Q: The target is a DUF4384 domain-containing protein from Pseudomonadota.

Target sequence: MSLKRAAAQLVLASAALLSLAAHAQSFTAGTYMLQGGSYTIQIERQSDSELVVVEPNKRSVYARKSPGVYTFYNPNTSTLYGIRVIDATTVEAFKPERPDAAPSRLVLMSSGSTGGASAADTDKYEKLAEKYSALIESDPANVQSWVACSGVALKRANSTKAEADAYATQMASMLKQMDAASSPCPEVIAF

Starting minibinder sequence: NILESLKKFREVLVEQLKELQKMAAKAKGKKKAKLNFDIKILKFLLRRLDKVIKKEEKKEKKK

Folding the sequences together gives this model.
Amino acid sequence: MSLKRAAAQLVLASAALLSLAAHAQSFTAGTYMLQGGSYTIQIERQSDSELVVVEPNKRSVYARKSPGVYTFYNPNTSTLYGIRVIDATTVEAFKPERPDAAPSRLVLMSSGSTGGASAADTDKYEKLAEKYSALIESDPANVQSWVACSGVALKRANSTKAEADAYATQMASMLKQMDAASSPCPEVIAF
Amino acid sequence: NILESLKKFREVLVEQLKELQKMAAKAKGKKKAKLNFDIKILKFLLRRLDKVIKKEEKKEKKK
Repeated sequence: MSLKRAAAQLVLASAALLSLAAHAQSFTAGTYMLQGGSYTIQIERQSDSELVVVEPNKRSVYARKSPGVYTFYNPNTSTLYGIRVIDATTVEAFKPERPDAAPSRLVLMSSGSTGGASAADTDKYEKLAEKYSALIESDPANVQSWVACSGVALKRANSTKAEADAYATQMASMLKQMDAASSPCPEVIAF
Repeated sequence: NILESLKKFREVLVEQLKELQKMAAKAKGKKKAKLNFDIKILKFLLRRLDKVIKKEEKKEKKK
């Protein structure tokens, strides 16, 4: 067995292992919370090689440097920041240049793009949806209103503002066709 | 008449469900997932509406 043949086999095996690692390193876009705290960030997928970390005051684009590892250089702090994917619901924030520092673990709270919706807003709309859903059964004379209100509330809890507003416009049109002079649920359908 | 109004409203929701299912059948990826979620919402609301319709039908029979 020549040294050239052995080297070629090692290169092929290494390439195969890198391909498997790349497929295993995916994350769920959504709101992540610092383990043991209340601090949250939004993580959005911009492309296969870029993610966006959204914080209250900034948006930072992290570029993939290796399977499951994304980095962002902040010139204002002269610091390289990292996001490491642990599994589909867990990431670590770390500093690649400080391997001795303990990473911060963040756990997925809610999935999907919220377009700026907060965890407090999501909880608010989930509670409103439950309220309106109960009225479907207890107030059947106004069931069309409560179905519309519950549907929009669920949409606001689980989609972007633009998507929820479009759905709310459809439901408002239906309510106006039923001669509603004002919205039965102004917190979710305004008119 | 409440029962007739509920049944007409049910027909509106069923037509919306058919359109969402048609769109979801053509869609892929994240768009399909969003449409499937909207379908789940609408199916849930239809189940609640059907319960109300059944209660109103019982009231009409007791008269």

A: Every structure, gain, loss and unchanged result here is a computed estimate rather than a measurement.

Q: The first candidate swaps the binder's arginine 48 to threonine. What happens?

A: Arg48, on the binder's second helix, rests against the target's Ser133. The candidate ranks worse than the start, which remains the running best. It has no reliable predicted placement on the target, so its contacts are unknown; threonine may be too short to give the same support.

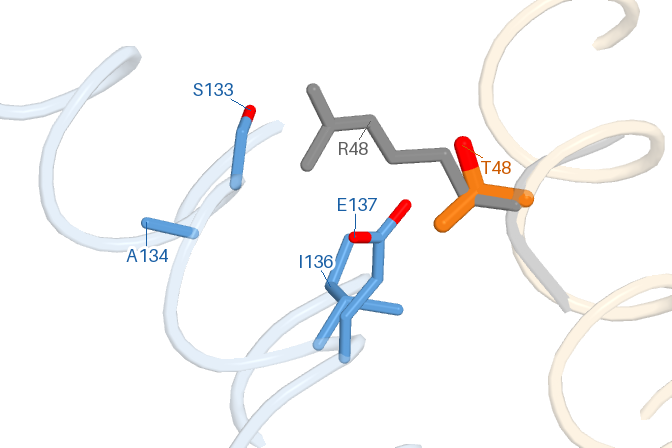
Arginine 48 to threonine is overlaid on the earlier pose, with the old side chain gray, the new one orange, and target residues including Ser133 and Glu137 blue. These views use one predicted model apiece and draw its polar contacts as dashes; the description keeps to bonds found in a majority of the models.

Q: What about leucine 45 to histidine?

A: Leu45, a turn earlier on that helix, touches the target's Val147. The swap is a large predicted gain and enters the running best. His45 keeps the Val147 contact and also lies against the target's Ser150, forming a hydrogen bond with it, while the binder shifts position. The ring probably suits this spot because it can both cover a nonpolar neighbour and pair with a polar one, whereas leucine can only do the former.

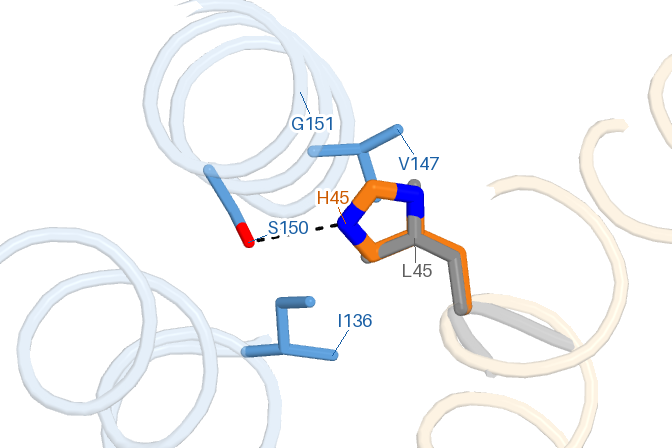
Leucine 45 to histidine is shown in the new pose beside the target's Val147 and Ser150.

Q: How does glutamate 56 to aspartate fare?

A: Glu56, late in the second helix, only grazes the target's Pro140. The candidate scores far below the running best and is dropped. Asp56 makes no lasting contact, while elsewhere the binder's Ala33 meets the target's Leu108 and the binder's Arg48 hydrogen bonds to the target's backbone at Ser133. These contacts do not explain the loss, though aspartate's lower preference for helices might contribute.

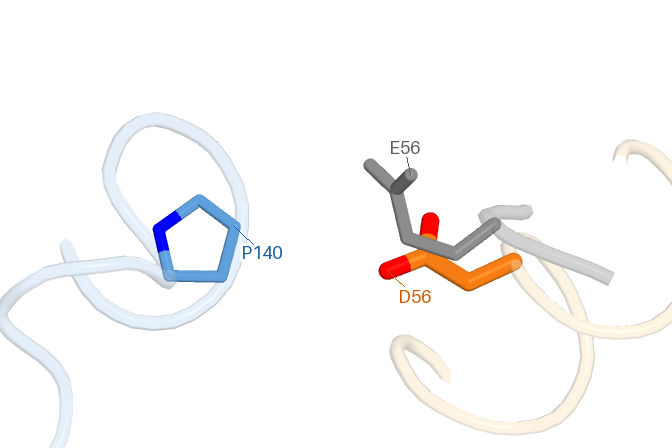
Glutamate 56 to aspartate appears near the target's Pro140.

Q: Next come asparagine 36 to glutamine and lysine 51 to arginine, together. What do they do?

A: Both sit on the second helix, where Asn36 has no stable target contact and Lys51 just brushes the target's Glu137. The pair ranks better, and both swaps carry forward. Gln36 still has no regular partner, but Arg51 forms a salt bridge with Glu137. That charge pairing is a plausible reason, although neither swap is tested alone, so neither can take the credit.

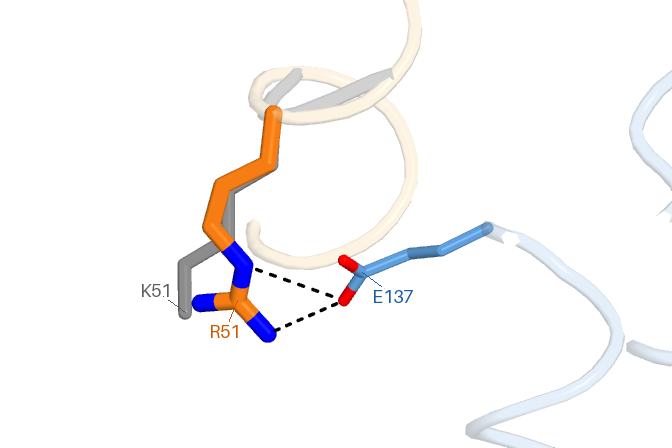
Lysine 51 to arginine is shown in the new pose with the target's Glu137.

Q: And phenylalanine 37 to leucine?

A: In the running best, Phe37 on the second helix touches the target's Met33, Met109, Lys155 and Asn158. The swap is predicted to be advantageous and is kept. Leu37 retains only Asn158, so added contact is not the explanation. Perhaps a smaller, still hydrophobic side chain fits more comfortably here.

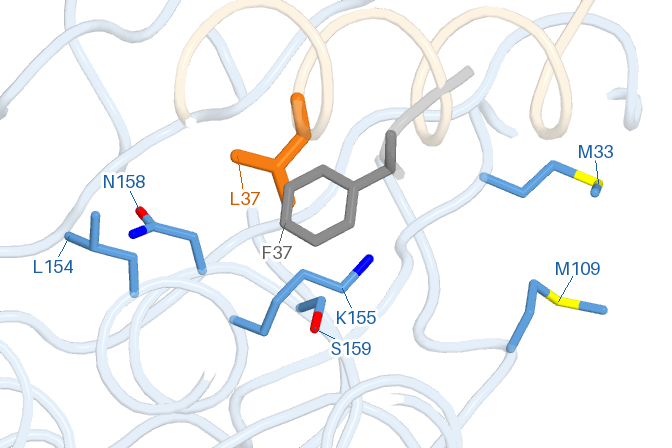
Phenylalanine 37 to leucine is drawn among target residues including Met33, Met109, Lys155 and Asn158.

Q: What comes of swapping lysine 34 to threonine?

A: Lys34, early in the second helix, lies against the target's Glu163 and forms a salt bridge with it. The candidate ranks about level, leaving the running best unchanged. Thr34 loses the bridge and only skims the target's Lys155 and Glu163, which suggests that this charge pair contributes little.

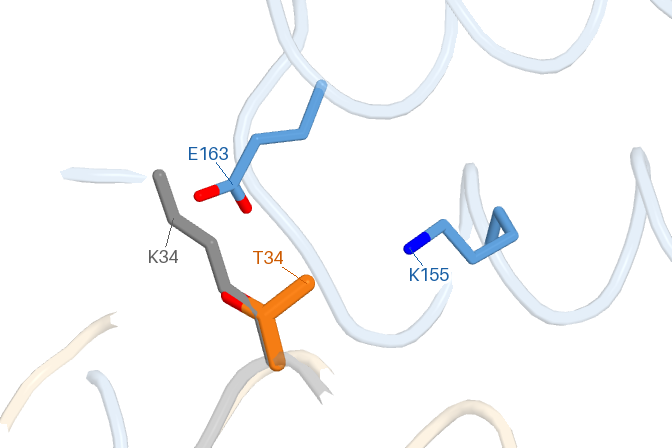
Lysine 34 to threonine is shown in the new pose near the target's Lys155 and Glu163.

Q: Another candidate combines leucine 6 to tyrosine with isoleucine 41 to lysine. How does it compare?

A: Leu6, on the first helix, contacts the target's Pro140 and Val143, and Ile41, on the second, contacts the target's Leu154 and Lys155. The combination is a large predicted loss and is discarded. No trustworthy arrangement of the complex emerges. Tyrosine may be too bulky, or lysine may put a positive charge against a hydrophobic spot beside Lys155, but the effects cannot be separated.

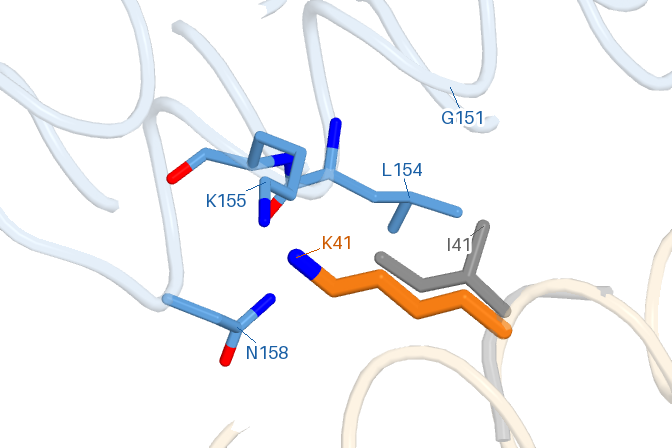
Isoleucine 41 to lysine is overlaid on the earlier pose beside the target's Leu154 and Lys155.

Q: What about valine 52 to tyrosine?

A: Val52, on the second helix, nestles among the target's Ile136, Glu137 and Pro140. This candidate ranks far worse, so valine stays. The binder's position becomes uncertain, possibly because a large aromatic ring cannot fit where the compact valine sits.

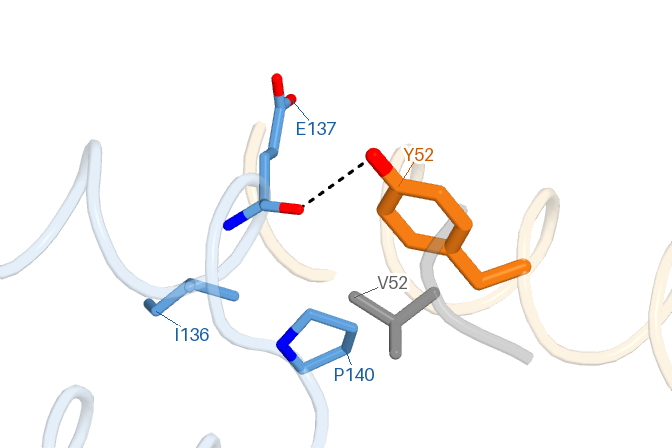
Valine 52 to tyrosine appears with the target's Ile136, Glu137 and Pro140.

Q: How does isoleucine 41 to serine do?

A: Ile41 leans on the target's Leu154 and Lys155. The candidate underperforms in silico by a wide margin and is set aside. Ser41 hardly reaches Leu154, the binder shifts, and its Arg48 picks up packing against the target's Glu137. A small polar side chain likely leaves the hydrophobic surface under position 41 poorly covered.

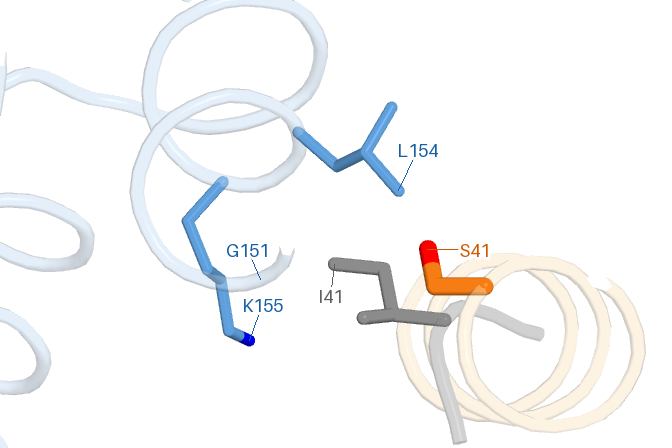
Isoleucine 41 to serine is shown with the target's Gly151, Leu154 and Lys155.

Q: And alanine 27 to serine?

A: Ala27 lies in a binder loop and has no persistent contact with the target. The swap is predicted to be tolerated, ranking about the same, and is not adopted. Ser27 also stays out of the interface, which probably explains why little changes.

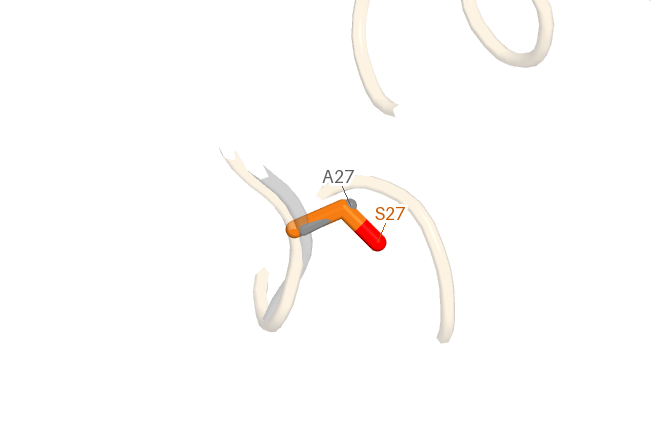
Alanine 27 to serine is shown in the new pose, with no target residue near enough to draw.

Q: What does isoleucine 41 to arginine do?

A: It again replaces the side chain against the target's Leu154 and Lys155. The candidate scores far below the running best, which keeps isoleucine. There is no dependable placement to inspect. Repulsion from Lys155 may play a part, but since small, neutral serine also loses heavily, the simpler inference is that this site favors a hydrophobic side chain.

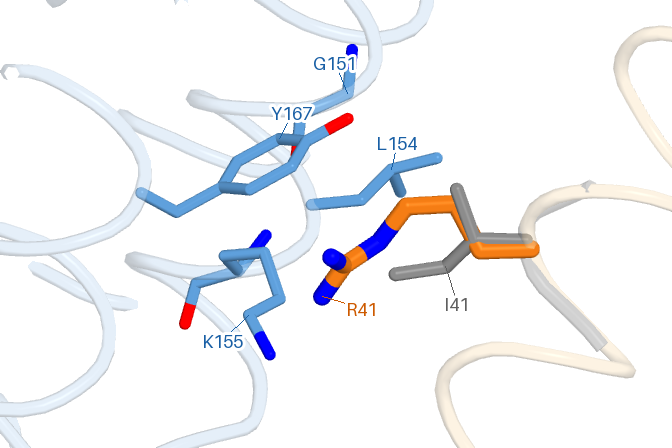
Isoleucine 41 to arginine is overlaid on the earlier pose near the target's Gly151, Leu154, Lys155 and Tyr167.

Q: What happens with phenylalanine 9 to leucine?

A: Phe9, on the first helix, spreads across the target's Val143, Gln144 and Val147. The swap is predicted to be severely damaging and is not kept. The binder can no longer be placed with confidence. Hydrophobicity alone seems insufficient here, and the broad ring may cover a surface that leucine cannot.

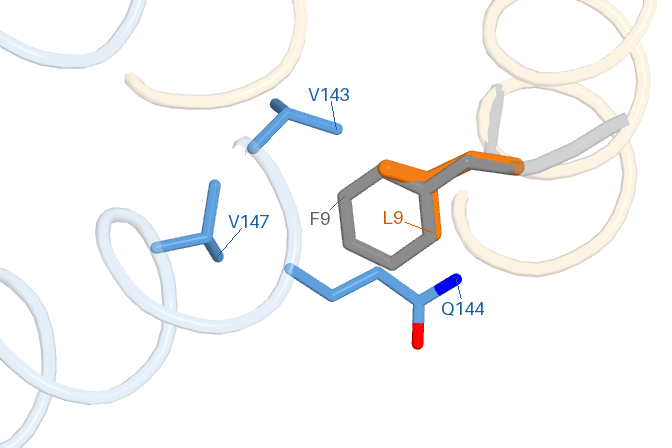
Phenylalanine 9 to leucine is overlaid on the earlier pose with the target's Val143, Gln144 and Val147.

Q: Arginine 48 to threonine comes up again, on the current running best. How does it fare?

A: Arg48 now touches the target's Ser133 and Ile136 and forms a salt bridge with its Glu137. This time the ranking is essentially unchanged, and arginine stays. Thr48 keeps only the Ile136 contact. The same swap is a predicted loss in the starting design, so the swaps adopted since may make the interface less dependent on this residue.

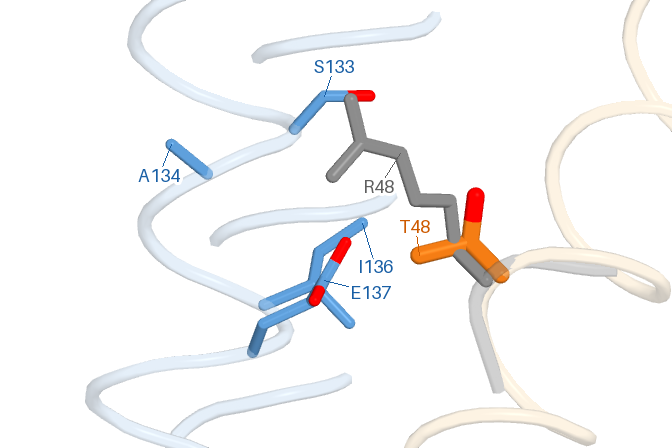
Arginine 48 to threonine appears beside the target's Ser133, Ala134, Ile136 and Glu137.

Q: What about lysine 34 to arginine?

A: Lys34 touches the target's Glu163 and pairs with its charge. The candidate roughly ties with the running best and does not replace it. Arg34 preserves both the packing and the salt bridge. Since threonine does about as well without the bridge, this position appears permissive.

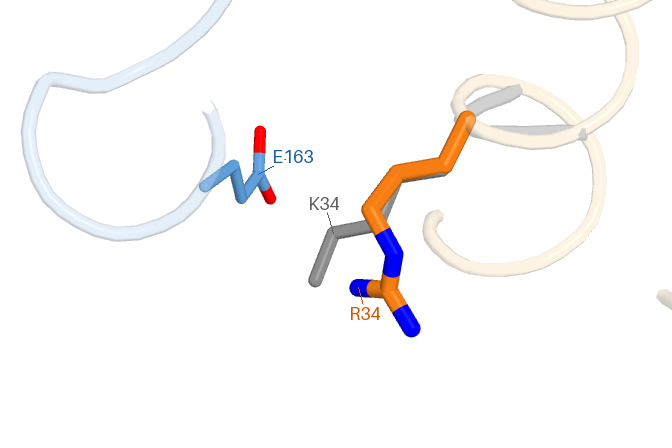
Lysine 34 to arginine is shown with the target's Glu163.

Q: And leucine 37 to histidine?

A: Leu37 rests on the target's Asn158. The result is a large predicted loss, so leucine remains. With no reliable model of the complex, the new contacts are unknown. Size alone is an unlikely cause, because the larger phenylalanine is accommodated in earlier designs; histidine's polarity may be the difficulty.

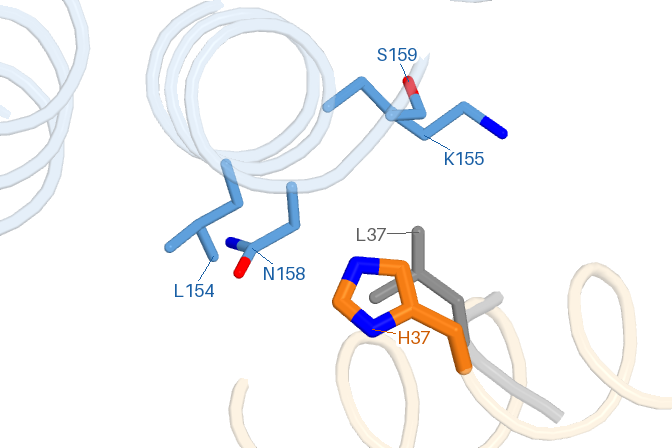
Leucine 37 to histidine is overlaid on the earlier pose near the target's Leu154, Lys155, Asn158 and Ser159.

Q: Which design is best overall?

A: It is the one carrying leucine 45 to histidine, asparagine 36 to glutamine, lysine 51 to arginine and phenylalanine 37 to leucine. It ranks far better than the start, and its interface is predicted with confidence.

Final sequence: NILESLKKFREVLVEQLKELQKMAAKAKGKKKAKLQLDIKILKFHLRRLDRVIKKEEKKEKKK

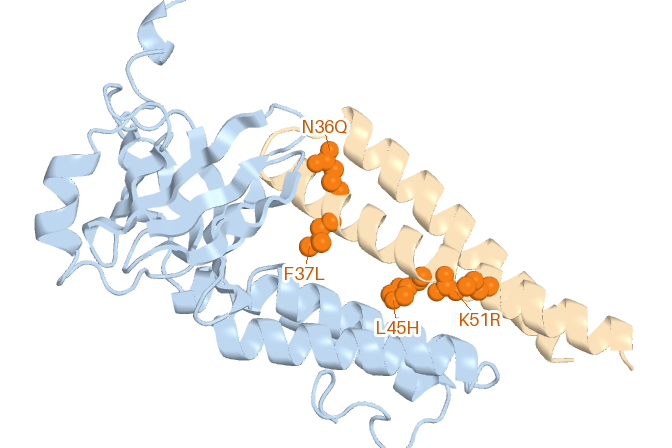
The final complex is shown with the target pale blue, the binder pale orange, and side chains that differ from the start as orange spheres.

Q: What does this target want from a binder?

A: The predictions favor closely fitted hydrophobic side chains around a well-placed polar one. That means histidine at binder position 45 to hydrogen bond with the target's Ser150, a phenylalanine ring at 9 over its Val143 and Val147, isoleucine at 41 against its Leu154, a compact valine at 52 by its Ile136 and Pro140, and leucine at 37 beside its Asn158. Arginine at 51, bridging to the target's Glu137, and leucine at 6 also look suitable, though each is examined only in a paired swap.

Binder positions 27 and 34 tolerate the swaps tried, as does 48 in the improved design. The predictions disfavor polar or charged residues at 41, histidine at 37, a bulky ring at 52, losing the ring at 9, and aspartate at 56, even though that position scarcely meets the target.